# Fitting a nanobody to the glycine cleavage system transcriptional repressor

The surface this nanobody covers on the glycine cleavage system transcriptional repressor is a stretch of beta sheet, an acidic helix and nearby loops. The structures and binding effects described here are plausible, but all are computed rather than measured.

Target: MSTPTVREQFLVISALGANPMELTNVLCRASHENRCAVVTSRLTRHGECSALILEISGSWDALARLEGSLPSLAKKHAFTVNVVRSAALENRPQALPYVAYVSSAYRSDIINELCQFFMDHNVELENLTCDTYQAPQTGGTMLNATFTVTLPAGVQISWLRDQFLDFADALNLDALIEPWRPQNPM

Starting binder: QVQLVETGGGLVQPGGSLRLSCAASGFTSDDLSAGWARQVPGKGLEWVSRIRPDGKIKYQDSVKGRFTISRDNAKSTVYLQMNSLKPEDTAVYYCAKNILEDGKLTPLWGQGTQVTVSS

A model of the two together, with the target as the first chain:
Amino acid sequence: MSTPTVREQFLVISALGANPMELTNVLCRASHENRCAVVTSRLTRHGECSALILEISGSWDALARLEGSLPSLAKKHAFTVNVVRSAALENRPQALPYVAYVSSAYRSDIINELCQFFMDHNVELENLTCDTYQAPQTGGTMLNATFTVTLPAGVQISWLRDQFLDFADALNLDALIEPWRPQNPM
Amino acid sequence: QVQLVETGGGLVQPGGSLRLSCAASGFTSDDLSAGWARQVPGKGLEWVSRIRPDGKIKYQDSVKGRFTISRDNAKSTVYLQMNSLKPEDTAVYYCAKNILEDGKLTPLWGQGTQVTVSS
């Protein structure tokens, strides 16, 4: 193959609604009816609210029809929706991701401090999960967070790990960073 | 199920010594952090000492030079040697070891052992 290909385009749709099954059914059906394909989907429930993120592929005109239908669908089914067009990254290098784990007593600044550390080291964030829970031994709220990250070219993992552990220690966090494994989220 | 059991607490006079042990009853990872915290009467829980995943050790300023944390990975046991004990060291001491479970770093805590420093 000597001819470069045109970059594939897709929609990224975010939606918030009260009924997770209805939200998913309505948006996925709209995708199918406009001859689009759902590439990825993520649904998260929090009490009476659900959030859905979709990545949808299709021809330019199919994506345009789907995008145009979203405002009326949102009104009809009482959810909010945002959409942007996106394109696949060209020549994406195959880099081994890493996973950074954090555990500590809850503080509202932990996530932003960790994000700033990663930004200062040109580390890219691929995925973040964060949960809080009550712990009997602390008498209060605990936090754990799991960052899936990609290191910049030329950075040694041993050096970054030392910087990360020193940073976490200064904030009184328990932390670990290790290579990504198939059981980790992507 | 992993359980942590602390032993070695008791009553000691000021200036005395105690050695706390924390034994795990199941599999734990030797390269995750482990440590000791204490609950002083009328106060909240405070950390005392910790072994980081890279093997570096940290102590609370009030115990530096008096307390020594160590780990015997063959026995899945963490120790706290407490020397030159003071009445303010009186507390319930808890051992903690981190585990990775379902992609989350979570501390396991023991049930605690009482240390009382009193004349």
């Amino acid at each position: 193959m000597s001819t470069p290909t045109v970059r594939e385009q897709f929609l990224v749709i975010s939606a918030l609604g009260a009924n997770p099954m209805e939200l998913t059914n309505v948006l996925c059906r709209a995708s199918h009816e406009n001859r689009c394909a759902v590439v990825t989907s993520r649904l998260t429930r929090h009490g009476e609210c659900s959030a859905l993120i979709l990545e949808i592929s299709g021809s330019w005109d199919a994506l345009a029809r789907l995008e145009g239908s979203l405002p009326s669908l949102a009104k009809k089914h009482a959810f909010t929706v945002n959409v942007v067009r996106s394109a696949a990254l060209e020549n994406r290098p195959q880099a081994l991701p890493y996973v950074a784990y954090v555990s500590s007593a809850y503080r509202s600044d932990i996530i932003n401090e960790l994000c700033q550390f990663f930004m200062d080291h040109n580390v890219e964030l691929e995925n973040l999960t964060c949960d809080t829970y009550q712990a009997p031994q602390t008498g209060g709220t605990m936090l754990n967070a799991t960052f899936t990250v990609t290191l910049p070219a030329g950075v040694q993992i041993s050096w970054l790990r030392d910087q990360f552990l020193d940073f976490a220690d200064a904030l009184n966090l328990d932390a670990l960073i290790e290579p990504w494994r198939p059981q980790n989220p992507m | 199920q992993v359980q942590l059991v602390e032993t070695g607490g008791g009553l000691v006079q000021p200036g005395g010594s105690l050695r706390l042990s924390c034994a795990a009853s199941g599999f734990t990872s030797d390269d995750l952090s482990a440590g000791w915290a204490r609950q002083v009467p009328g106060k909240g829980l405070e950390w005392v000492s910790r072994i980081r995943p890279d093997g570096k050790i940290k102590y609370q300023d009030s115990v530096k030079g008096r307390f020594t944390i160590s780990r015997d990975n063959a026995k899945s046991t963490v120790y706290l040697q407490m020397n030159s004990l003071k009445p303010e060291d009186t507390a319930v001491y808890y051992c903690a070891k981190n585990i990775l479970e379902d992609g989350k770093l979570t501390p396991l805590w023991g049930q605690g052992t009482q240390v009382t420093v009193s004349s």

Numbering runs sequentially along each chain, without an antibody scheme. Each candidate edits the reference, the best binder so far, and is compared with it.

## The acidic patches and the sheet

Problem: Should Asp31 to Phe, Arg50 to Tyr and Lys104 to Ser go into affinity maturation?

Solution: No; predicted binding suffers badly. Binder Arg50 and Lys104 originally form salt bridges with target Asp174 and Asp131, while binder Asp31 only grazes the surface. Losing those bridges may be responsible, but no reliable pose emerges to check.

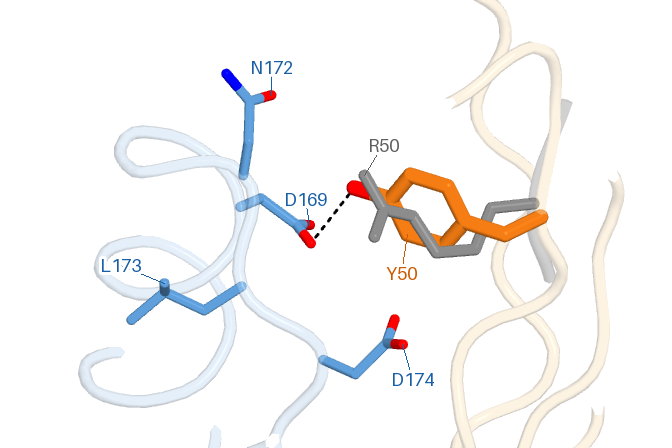
Arg50 (gray) to Tyr (orange), with target Asp169, Asn172 and Asp174 in blue. Only one of the repeated predictions is pictured each time, with dashes for its possible hydrogen bonds; the description keeps to bonds found in a majority of the models.

Problem: With Leu105 to Met and Thr106 to Tyr, would binding get stronger?

Solution: Yes, it is predicted to, and this becomes the reference. Position 105 keeps target Tyr101 and Asp174 and trades Ser103 for Val102 and Ala175. Position 106 stays peripheral, while binder Pro107 gains contact with target Met142. Flexible methionine may fit the sheet better, though this candidate cannot separate the edits.

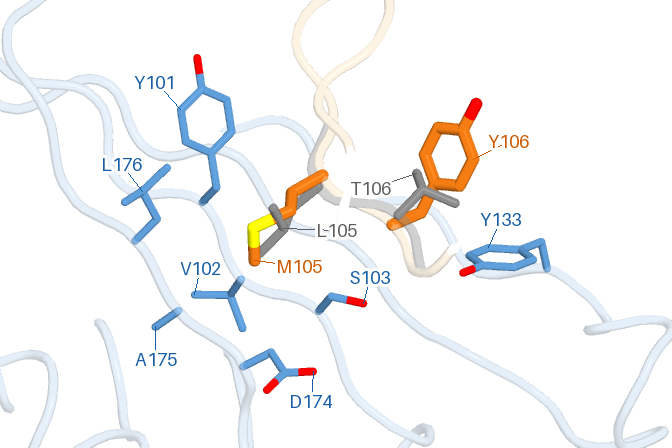
Leu105 to Met and Thr106 to Tyr, with target Tyr101, Val102 and Tyr133.

Problem: Is the binder improved by Arg52 to Met and Lys104 to His?

Solution: It appears not; modelled binding worsens. Methionine gives up arginine's salt bridges to Asp166 and Asp169 on the target helix. Histidine replaces the bridge to target Asp131 with hydrogen bonds to Asp131, Asn144 and Thr146.

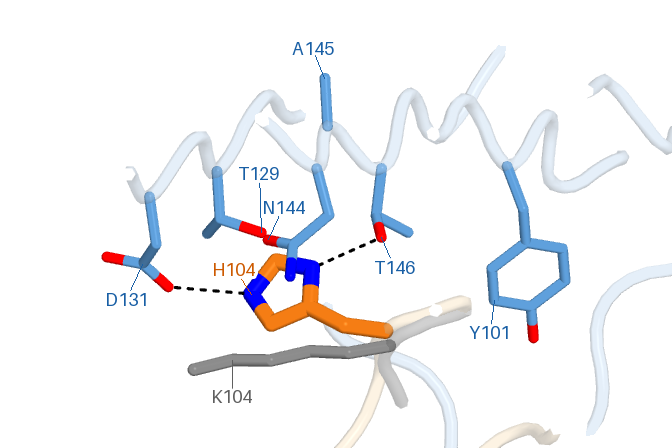
Lys104 to His, with target Asp131, Asn144 and Thr146.

Problem: Are Lys56 to Asn and Met105 to Tyr a gain-of-affinity pair?

Solution: No, predicted affinity falls sharply. Asparagine loses lysine's bridge to target Asp166. Tyrosine adds hydrogen bonds to the sheet, but binder Arg50 and Arg52 lose bridges to target Asp174 and Asp166. The local gain seems to come at the charge network's expense.

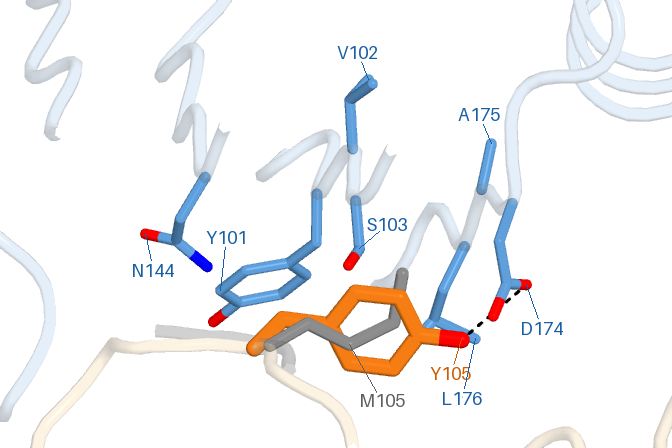
Met105 to Tyr, with target Tyr101, Asn144 and Asp174.

## CDR3 around target Tyr101

Problem: Should Leu100 to Tyr be carried forward?

Solution: No; it greatly undermines computed binding. Both side chains rest against target Tyr101, so the contacts do not explain the drop. The ring may be too bulky here.

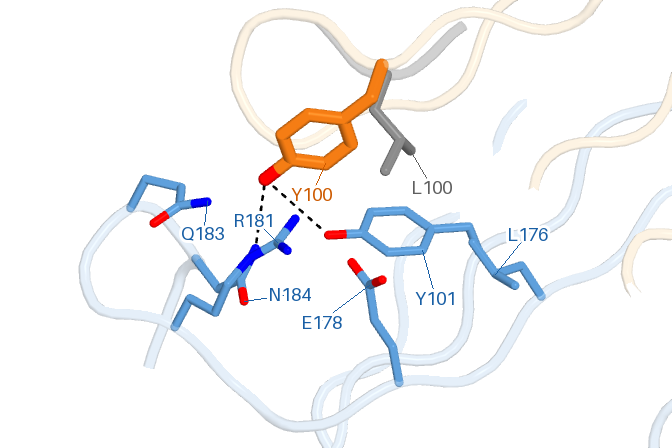
Leu100 to Tyr, with target Tyr101, Leu176 and Glu178.

Problem: If the binder carried only Lys104 to His, would it bind more strongly?

Solution: No, predicted binding stays about level. Hydrogen bonds to target Asp131, Asn144 and Thr146 apparently compensate for the lost salt bridge. That points to Arg52 to Met as the costly half of the earlier pair.

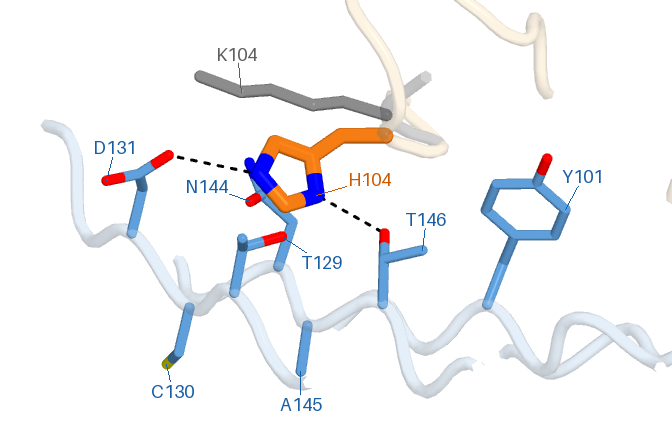
Lys104 to His, with target Thr129, Asp131 and Asn144.

Problem: Do Asp54 to Tyr, Gly103 to Gln and Met105 to Ile improve the binder?

Solution: Apparently not; predicted binding weakens. Tyrosine removes a like-charge pairing with target Asp162, glutamine reaches target Asn184 but loses glycine's backbone bond to Thr146, and isoleucine leaves target Asp174. The binder shifts and its Arg50 loses salt bridges, so no single edit can be blamed.

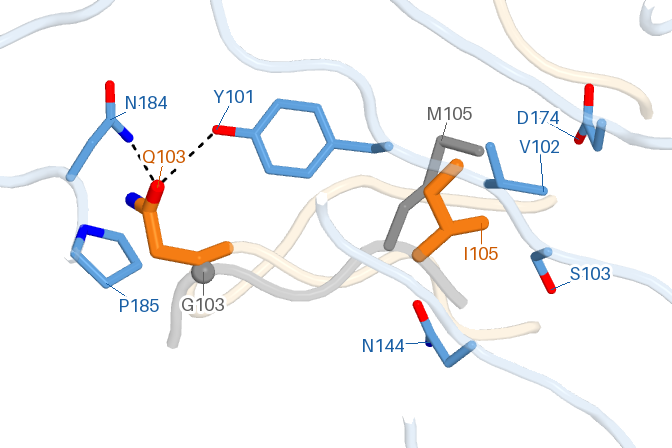
Met105 to Ile and Gly103 to Gln, with target Tyr101, Asp174 and Asn184.

## CDR1, CDR2 and the CDR3 glycine

Problem: Do Ser33 to Phe and Arg52 to Tyr raise affinity?

Solution: No, they reduce computed affinity. Phenylalanine lies against target Asp174 where serine made a hydrogen bond. Tyrosine keeps target Leu165 but forfeits the bridges to Asp166 and Asp169. Aromatic rings seem poor replacements for polar partners on this acidic surface.

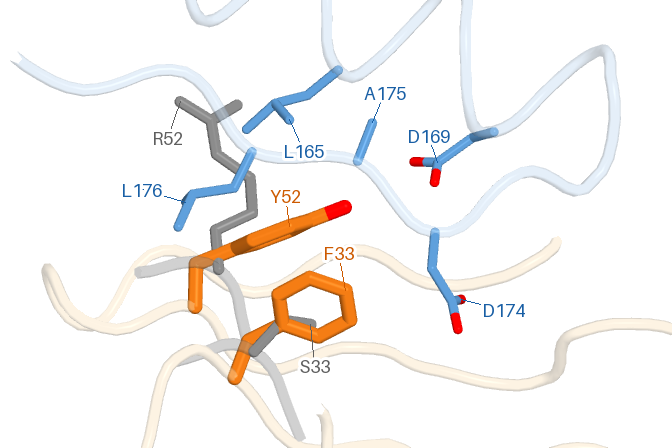
Arg52 to Tyr and Ser33 to Phe near target Leu165, Asp169 and Asp174, with the old binder laid onto the new pose.

Problem: Does Gly103 to Asp belong in affinity maturation?

Solution: It is optional; predicted binding seems unaffected, and the reference keeps glycine. The hydrogen bond to target Thr146 comes from the backbone and survives, which may explain the tolerance.

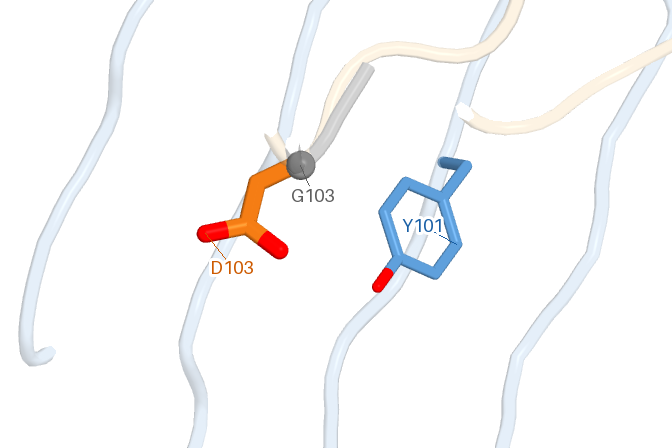
Gly103 to Asp, with target Tyr101.

Problem: Would Pro53 to Leu and Gly103 to Tyr strengthen binding?

Solution: No, it is expected to weaken. Leucine keeps proline's contact with target Leu176, and tyrosine adds target Gln183, Asn184 and Pro185. However, binder Leu32 leaves target Leu176 and binder Lys58 loses its bridge to target Asp169, perhaps outweighing those additions.

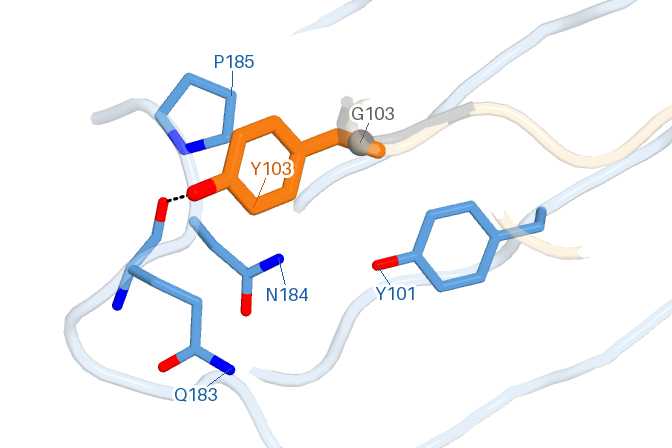
Gly103 to Tyr, with target Gln183, Asn184 and Pro185.

## CDR3 around target Ser103

Problem: Is the binder improved by Thr28 to Ile, Met105 to Leu and Tyr106 to Thr?

Solution: It appears not; computed binding worsens. Position 28 makes no lasting contact either way, and the other edits restore the starting residues. Position 105 loses target Val102, and binder Pro107 loses target Met142, undoing earlier gains.

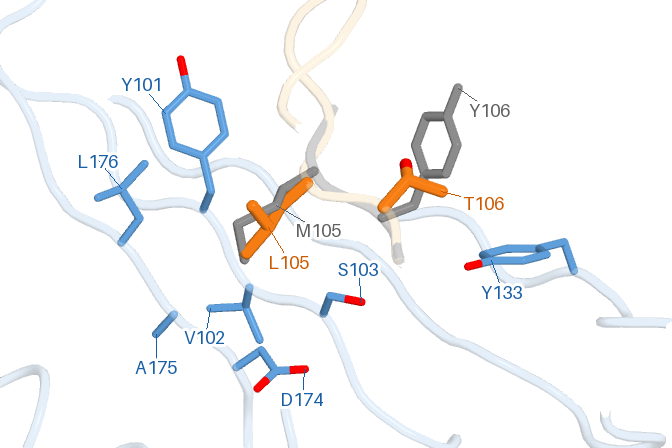
Met105 to Leu and Tyr106 to Thr, with target Tyr101, Val102 and Tyr133.

Problem: Is Tyr106 to Ser a gain-of-affinity edit?

Solution: No, predicted affinity is essentially unchanged. Either residue only brushes target Ser103 and Tyr133. Tyrosine stays in the reference but looks dispensable, suggesting that binder Met105 drives the earlier improvement.

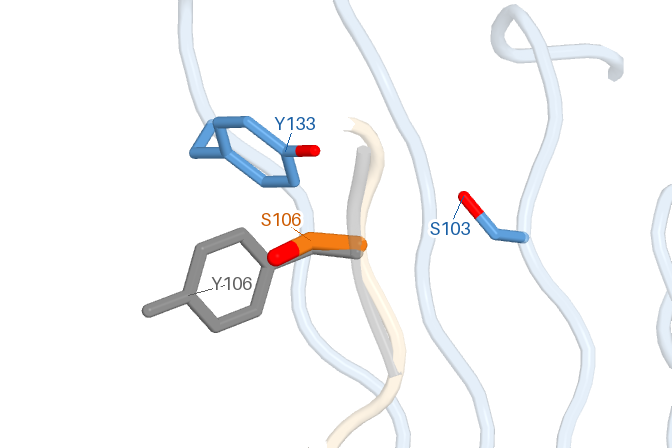
Tyr106 to Ser, with target Ser103 and Tyr133.

Problem: Should Asn98 to Leu be taken forward?

Solution: It is optional; modelled binding holds steady, and the reference stands. Leucine sits against target Asp174, which asparagine hardly reaches, but a hydrocarbon probably gains little beside a carboxylate.

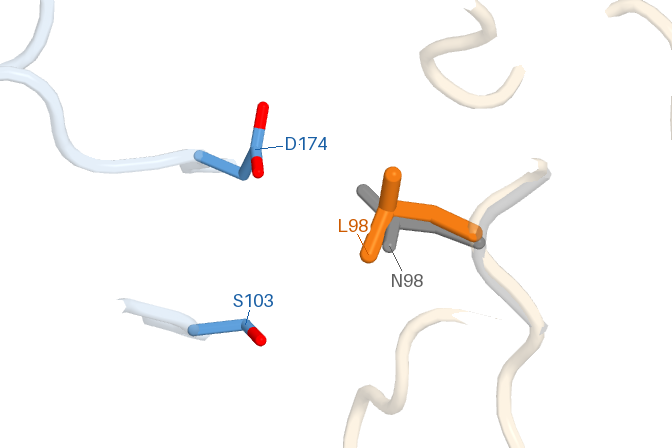
Asn98 to Leu, with target Ser103 and Asp174.

## CDR1 and the flanks of CDR3

Problem: If the binder carried Asp31 to Arg, would binding get stronger?

Solution: Yes, predicted binding strengthens, making this the new reference. Aspartate only grazes target Leu176, whereas the longer, positive arginine forms a salt bridge with target Glu178. That apparently outweighs repulsion from nearby target Arg181.

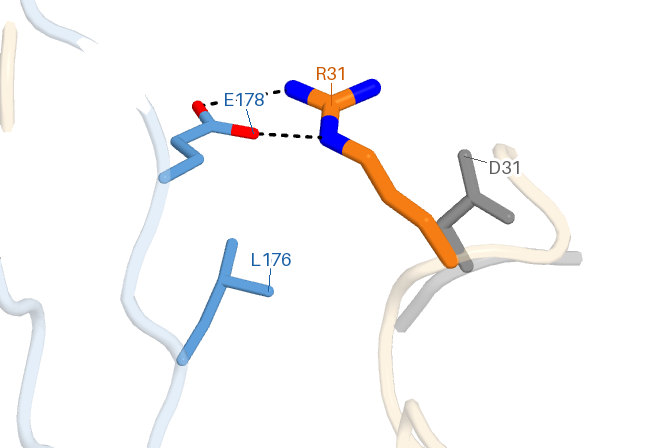
Asp31 to Arg, with target Leu176 and Glu178.

Problem: Is this new reference improved by Leu100 to Tyr?

Solution: It appears not; computed binding is again far worse. Tyrosine keeps target Tyr101, adds Leu176 and hydrogen bonds to Glu178. These contacts leave the loss unexplained, but both backgrounds favor the smaller leucine.

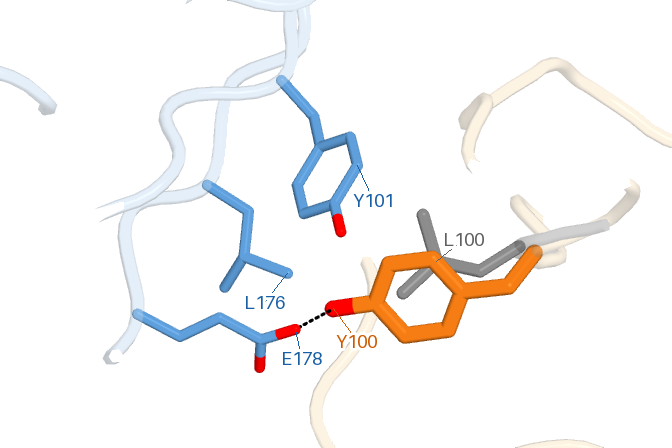
Leu100 to Tyr, with target Tyr101, Leu176 and Glu178.

Problem: Do Thr28 to Ile, Met105 to Leu and Pro107 to Asp increase affinity?

Solution: No, predicted affinity drops steeply. In the reference, Thr28 has no stable contact, Met105 lies on the sheet and Pro107 skims target Ser103, Tyr133 and Met142. The candidate cannot be placed with confidence, so the cause remains uncertain.

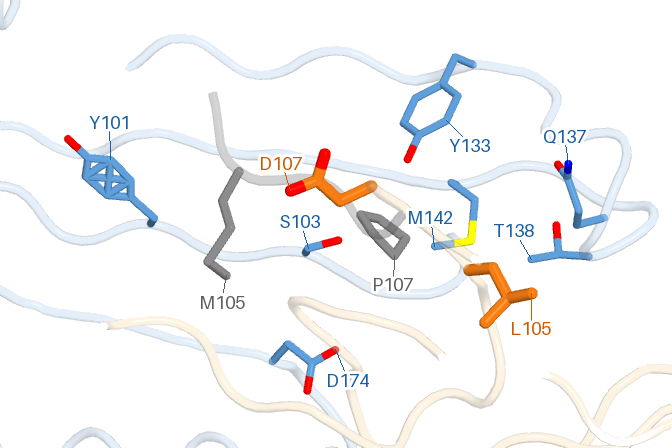
Met105 to Leu and Pro107 to Asp, laid onto the earlier design's pose, with target Tyr101, Met142 and Asp174.

Problem: Should Ser33 to Gly, Asn98 to Pro and Pro107 to Glu go into affinity maturation?

Solution: Yes; together they boost predicted binding and become the reference. Glycine drops a faint contact with target Asp174, and proline rests on that residue where asparagine made a hydrogen bond. Glutamate turns light contacts into packing against target Met142, a hydrogen bond to Ser103 and a backbone bond to Tyr133, despite Asp174's nearby negative charge. Binder Arg50 and Lys58 also gain target Asn172. No edit can claim the credit alone.

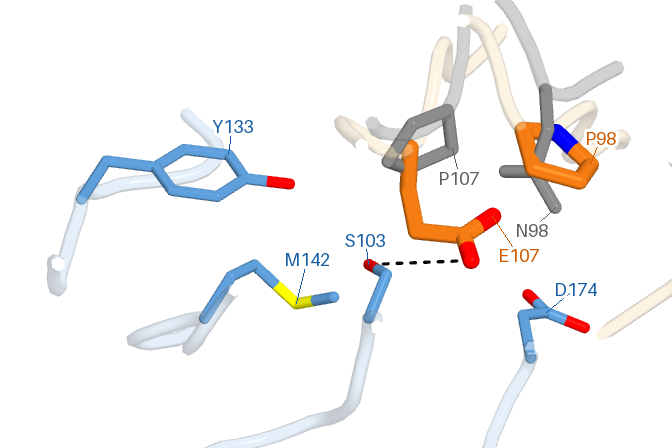
Pro107 to Glu and Asn98 to Pro, with target Ser103, Tyr133, Met142 and Asp174.

## The whole interface

This last candidate is the best overall, with far better predicted binding than the start. It carries Asp31 to Arg, Ser33 to Gly, Asn98 to Pro, Leu105 to Met, Thr106 to Tyr and Pro107 to Glu.

Final binder: QVQLVETGGGLVQPGGSLRLSCAASGFTSDRLGAGWARQVPGKGLEWVSRIRPDGKIKYQDSVKGRFTISRDNAKSTVYLQMNSLKPEDTAVYYCAKPILEDGKMYELWGQGTQVTVSS

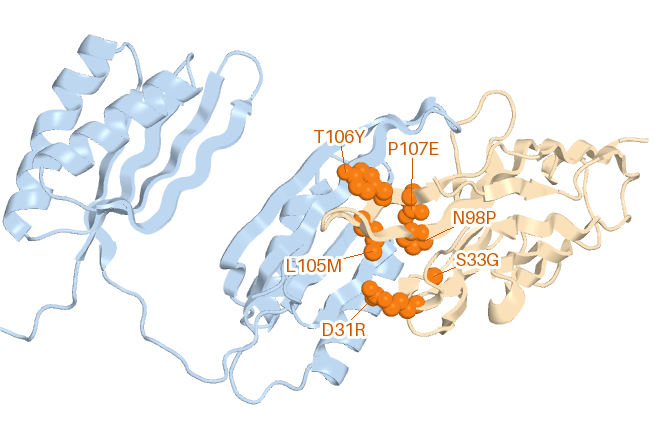
The final complex, with the target pale blue, the binder pale orange and changed side chains as orange spheres.

The predictions favor positive side chains facing the target's acids: binder Arg52 and Lys56 at the helix, Arg50 at target Asp174, and Arg31 at target Glu178. Binder position 104 accepts lysine or hydrogen-bonding histidine opposite target Asp131.

On the sheet, they favor nonaromatic hydrophobic residues, with binder Leu100 and Met105 against target Tyr101, while binder Leu32 and Pro53 cover target Leu176. Binder Glu107 supplies hydrogen bonds and is favored in combination with Gly33 and Pro98.

They argue against tyrosine at binder position 100, and against combinations that buy extra packing by giving up salt bridges.